# Mutations in a nanobody designed against a Lysobacter DinB family protein

The target was a DinB family protein from Lysobacter: MQQSIAALIAALAQFPQHLRTHYATIPPARARFRPATWDGCPSEHFDPLEQLWHVRDIERDGYHVRFRRTLEEDAPVLADIDSYALAASKGERGTAEQALDEFADARAHTVGMLSALTAEQLDRPAQFEGYGPITVRGLMHLLCSHDHQHLSGLQWLAAKGQE

The starting nanobody, numbered sequentially rather than by an antibody scheme, was: EVQLVESGGGLVQPGGSLRLSCVGSGRSISLYNIGWYRQAPGQEPEFLARILRDGSTNYADSVKGRFTISRDLAKSTVYLQMDYLKPEDTAVYYCNASLEPDSLKAWGQGTQVTVSS

All structures and effects were derived by comparing computational predictions, and none was measured.

## D102L, S103L and L104V

Together, D102L, S103L and L104V in CDR3 yielded a binder predicted to grip far less firmly than the starting design, which remained the current lead. Binder D102 had formed a salt bridge with target R66, and L104 had rested against target S43 and E44, while S103 made little contact. Leucine cannot preserve that bridge, but no reliable pose emerged to single out a cause.

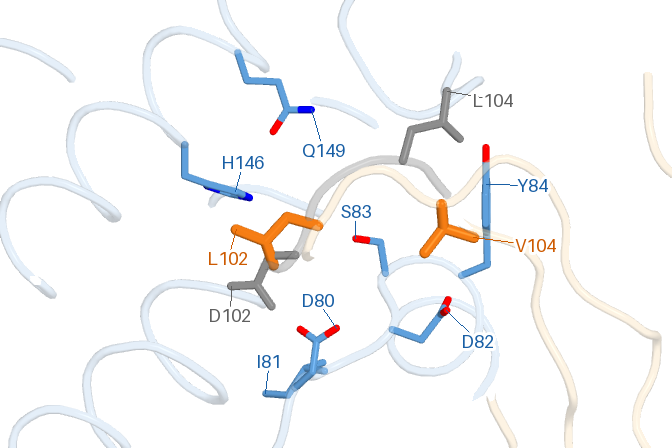
D102L and L104V near target D80 to Y84, with old side chains gray, new ones orange and target residues blue. Dashes in these pictures mark polar contacts in a single prediction; some don't hold up in repeat predictions, and the text doesn't count them.

## L52Q

With L52Q in CDR2, predicted affinity was lowered relative to the current lead. Binder L52 had lain against target Y131. The variant could not be placed with confidence, but a polar amide plausibly suited that aromatic ring less well than leucine, which was retained.

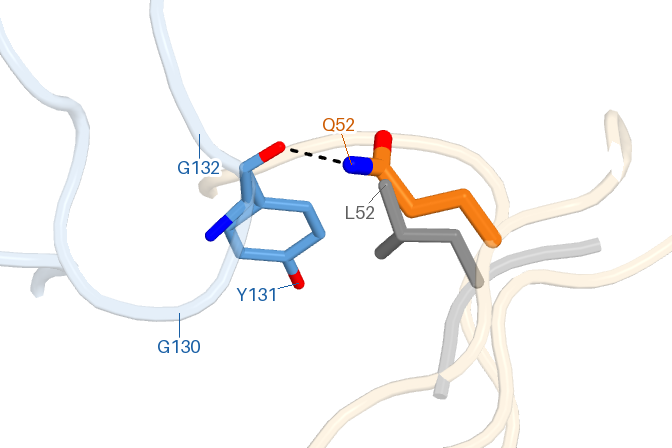
L52Q beside target G130, Y131 and G132.

## N33R, E100H and P101K

Following N33R in CDR1 and E100H and P101K in CDR3, computed affinity decreased sharply, and none was kept. Binder N33 had touched target Y131, E100 had hydrogen-bonded to target S145, and P101 had nestled among target F128, Y131 and L142. Long cationic side chains may have fitted this largely hydrophobic patch poorly, although the new pose was uncertain.

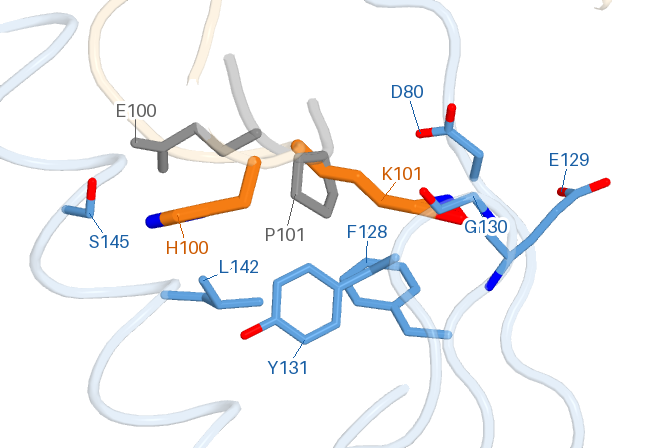
P101K and E100H with target F128, Y131, L142 and S145.

## L104N

When the binder took on L104N, the result was essentially no change in predicted binding, and the current lead stood. Asparagine kept the contact with target E44 but not S43, and the pose shifted. Binder N33 and Y37 gained hydrogen bonds to target Y131 and D82, respectively, perhaps offsetting the packing that binder F47, R50 and L52 lost at target G130 and Y131.

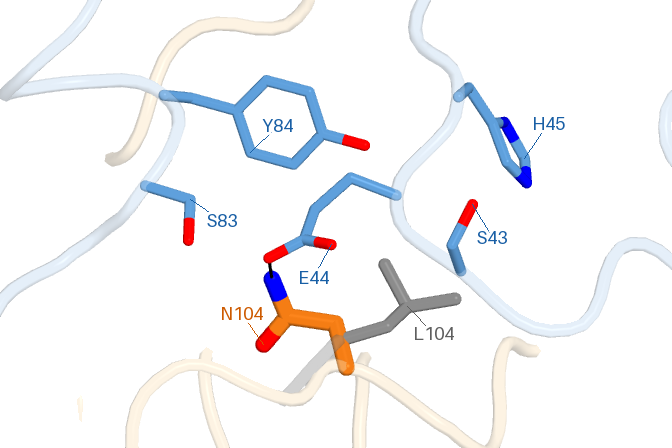
L104N near target S43, E44 and Y84.

## R50S, L52P and D102S

Combining R50S, L52P and D102S yielded a binder expected to hold the target much less firmly, and it was set aside. Binder R50 and L52 in CDR2 had both leaned on target Y131, and D102 had paired with target R66. No dependable pose was found, possibly because two anchoring regions were disturbed at once.

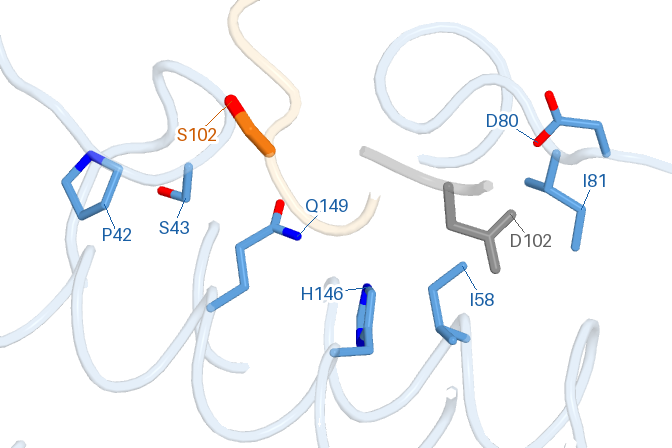
D102S near target I58, D80 and I81, with the variant overlaid on the earlier pose.

## N33G, L52I and P101K

With N33G, L52I and P101K, modelled affinity was greatly lowered, leaving the current lead unchanged. All three original binder residues had contacted target Y131. Removing one side chain, rebranching another and replacing a rigid proline may have dismantled the ring's surroundings, though the new contacts were unresolved.

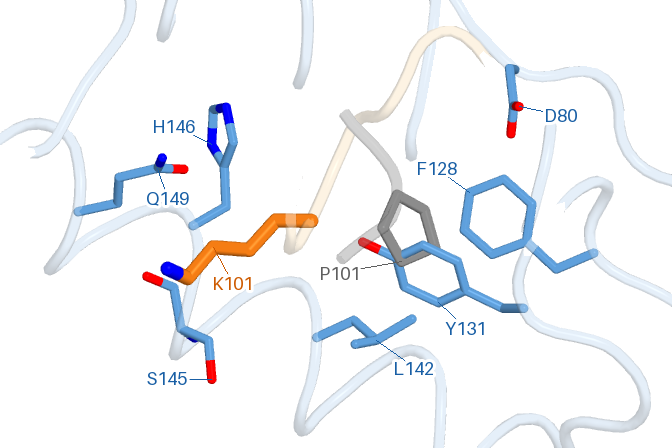
P101K with target F128, Y131 and L142.

## N33D

Predicted affinity following N33D was roughly maintained, and the mutation was not adopted. Binder N33 had sat against target Y131, whereas the similarly sized aspartate only grazed it. This suggested that the contact contributed little.

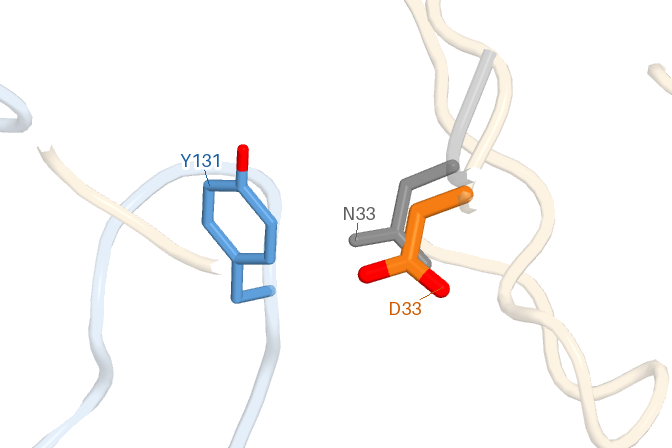
N33D beside target Y131.

## R50I, D102T and L104V

When the binder took on R50I, D102T and L104V, the result was a large loss of predicted binding, and the variant was dropped. Uncharged, β-branched residues replaced those that had met target Y131, R66, S43 and E44. Losing the salt bridge to target R66 probably mattered, but the mutations were not separated and the pose was unreliable.

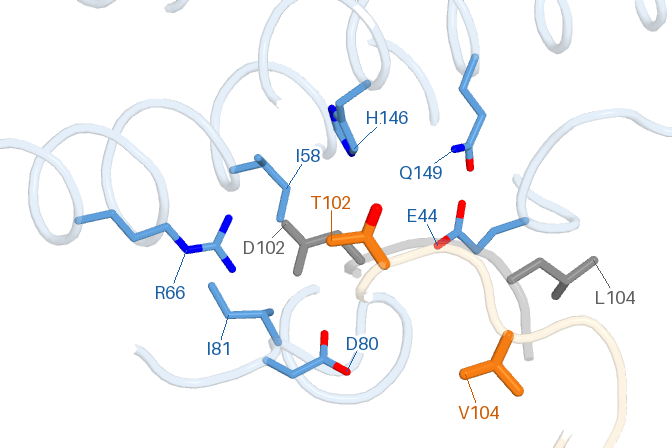
D102T and L104V near target E44, R66 and D80, with the variant overlaid on the earlier pose.

## N33S, S98F and P101L

N33S, S98F and P101L yielded a binder modelled to grip far less firmly than the current lead, which was retained. Binder S98 had hydrogen-bonded to target Y131, which binder N33 and P101 also touched. Phenylalanine lacks serine's hydroxyl and, with leucine, may have crowded the site, although no trustworthy structure showed this.

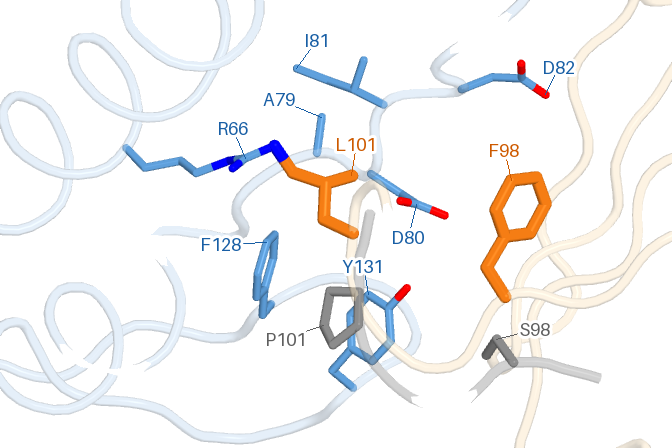
P101L and S98F with target D80, F128 and Y131.

## R50D

With R50D alone, predicted affinity was lowered steeply, so arginine stayed. Binder R50 had reached target Y131. The variant had no well-defined pose, but a short, negative side chain would probably lose that contact and could be repelled by nearby target E129.

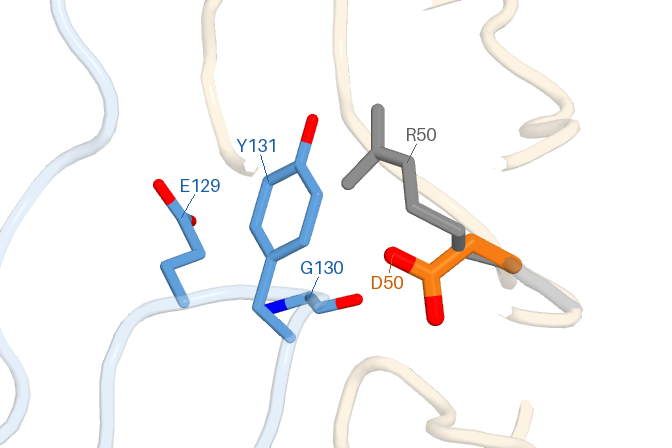
R50D near target E129, G130 and Y131, with the variant overlaid on the earlier pose.

## L99P, E100G and L104P

Following L99P, E100G and L104P in CDR3, predicted affinity increased greatly, and this variant became the current lead. Binder position 99 made no consistent target contact before or after. G100 exchanged glutamate's hydrogen bond to target S145 for a backbone bond to target Y131, while P104 lay against target E44 and Y84 instead of S43 and E44.

Elsewhere, binder F47 and R50 gained contacts with target E129, and D102 with target I58, while binder N33 and S98 loosened their hold on target Y131. Proline restricts the backbone and glycine permits unusual turns, so the combination may have reshaped the loop to fit, but no single mutation could be credited.

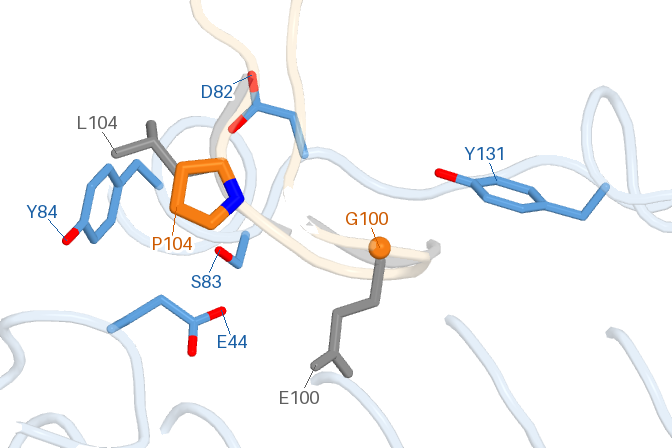
L104P and E100G near target E44, Y84 and Y131, with the earlier binder overlaid on the variant's pose.

## N33I

When the current lead took on N33I, the result was a large loss of computed binding, and asparagine was kept. Isoleucine pressed against target Y131, which binder N33 had only brushed. Despite small rearrangements that added contacts, binder F47 and R50 lost their packing against target G130, and R50 also against target Y131. The branched side chain may have displaced more useful interactions.

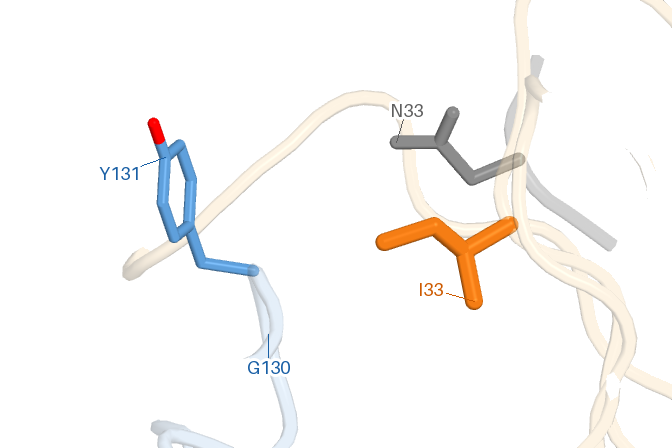
N33I beside target G130 and Y131.

## D102Q

D102Q yielded a binder predicted to grip far less firmly, and it was discarded. Binder D102 had bridged to target R66, touched target I58 and made backbone hydrogen bonds with target D80 and I81. Glutamine is longer and neutral, and gave no credible pose. A compact acid therefore seemed important, despite the like charge of target D80 nearby.

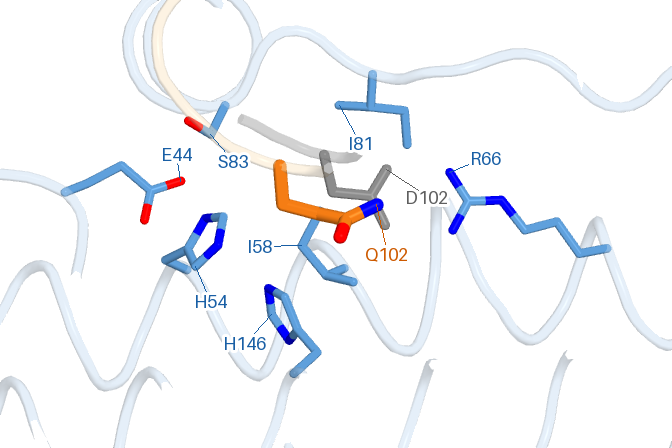
D102Q near target I58, R66 and I81, with the variant overlaid on the earlier pose.

## S28T, S103E and K105R

With S28T, S103E and K105R, expected affinity was greatly lowered, and none was carried forward. Binder position 28 in CDR1 made no stable contact either way. E103 lost serine's backbone pairing with target I81 and S83, and hydrogen-bonded to target Q149 while approaching the like-charged target E44. R105 kept the salt bridge to target D80 but lost lysine's hydrogen bonds to target I81 and D82. Contacts around target G130 also shifted. Disrupted backbone pairing and repulsion were plausible causes.

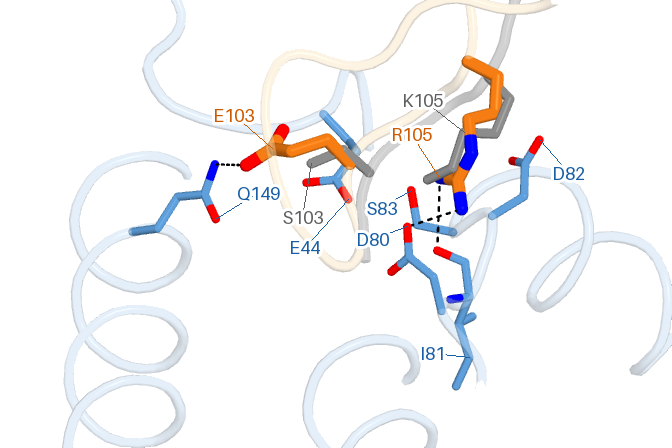
K105R and S103E with target E44, D80 to S83 and Q149.

## R50M

Following R50M, modelled affinity decreased, and the current lead stood. Methionine still touched target G130 but lost arginine's contact with target Y131 and its hydrogen bond to the target E129 backbone. Binder F47 and N58 also disengaged from target G130, although binder N33 gained a bond there. Length without a charged, hydrogen-bonding tip appeared insufficient.

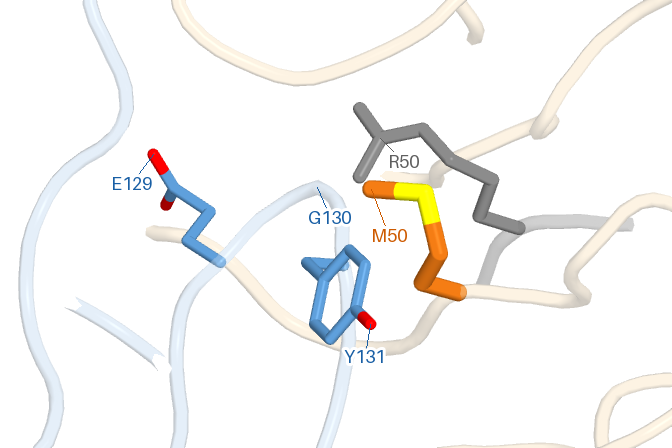
R50M beside target E129, G130 and Y131.

## R50K

When the binder took on R50K, the result was an improvement in predicted binding, and the variant became the current lead. Lysine gave up the bond to the target E129 backbone but stayed against target G130 and Y131, adding a salt bridge to target D80 and a hydrogen bond to target Y131. Alongside R50D and R50M, this suggested a preference for positive charge, with lysine's compact tip better placed than arginine's.

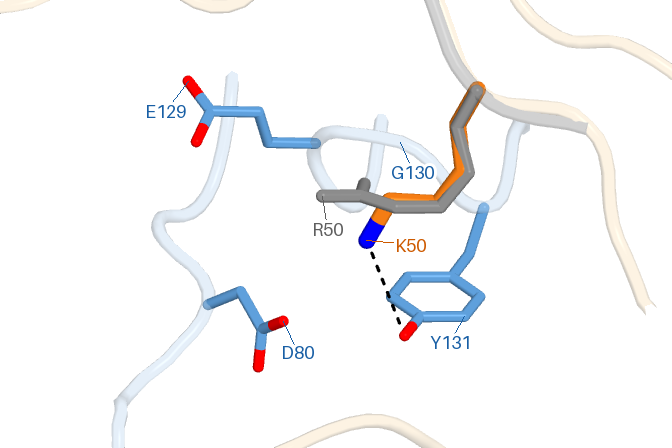
R50K with target D80, E129, G130 and Y131.

## N58S, P101R and D102G

N58S, P101R and D102G yielded a binder computed to grip far less firmly, and it was not retained. Binder N58 in CDR2 had hydrogen-bonded to the target G130 backbone, P101 had rested on target F128 and Y131, and D102 had paired with target R66. All three interactions were probably compromised, but the pose was too uncertain to tell.

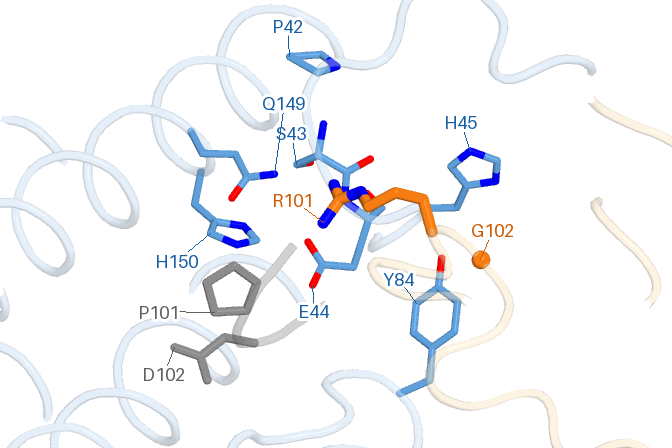
D102G and P101R near target S43, E44 and Y84, with the variant overlaid on the earlier pose.

## What the predictions favored

The best design carried R50K, L99P, E100G and L104P, and was predicted to bind far better than the starting nanobody, with a confidently modelled interface.

Its sequence was: EVQLVESGGGLVQPGGSLRLSCVGSGRSISLYNIGWYRQAPGQEPEFLAKILRDGSTNYADSVKGRFTISRDLAKSTVYLQMDYLKPEDTAVYYCNASPGPDSPKAWGQGTQVTVSS

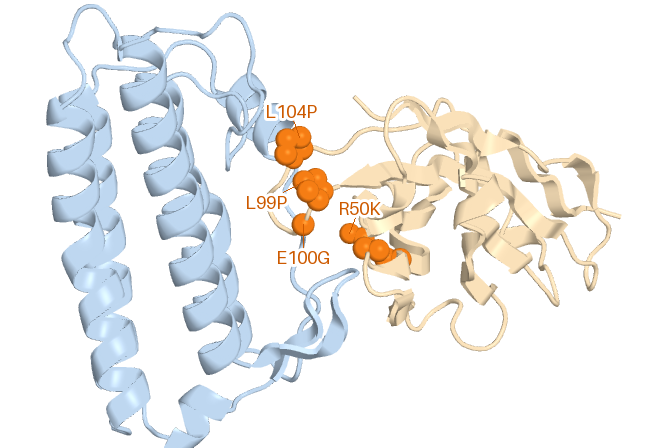
The final complex, with the target pale blue, the binder pale orange and side chains differing from the start as orange spheres.

The predictions favored a binder that engaged two stretches of the target. Around target F128 to Y131, binder F47, L52 and P101 supplied nonpolar packing, while N58 and the G100 backbone supplied hydrogen bonds. Along target D80 to Y84, binder S103 paired backbone to backbone, P104 met the tyrosine, and K105 complemented the acidic D80. Lysine at binder position 50 linked both stretches, and aspartate at 102 held target R66, in a loop apparently well shaped by proline and glycine.

The predictions disfavored acidic or neutral residues at binder position 50, glutamine at 52 or 102, and isoleucine at 33. Replacing binder P101 or placing an acid at 103 also appeared unfavorable, although those mutations were tested only in combinations.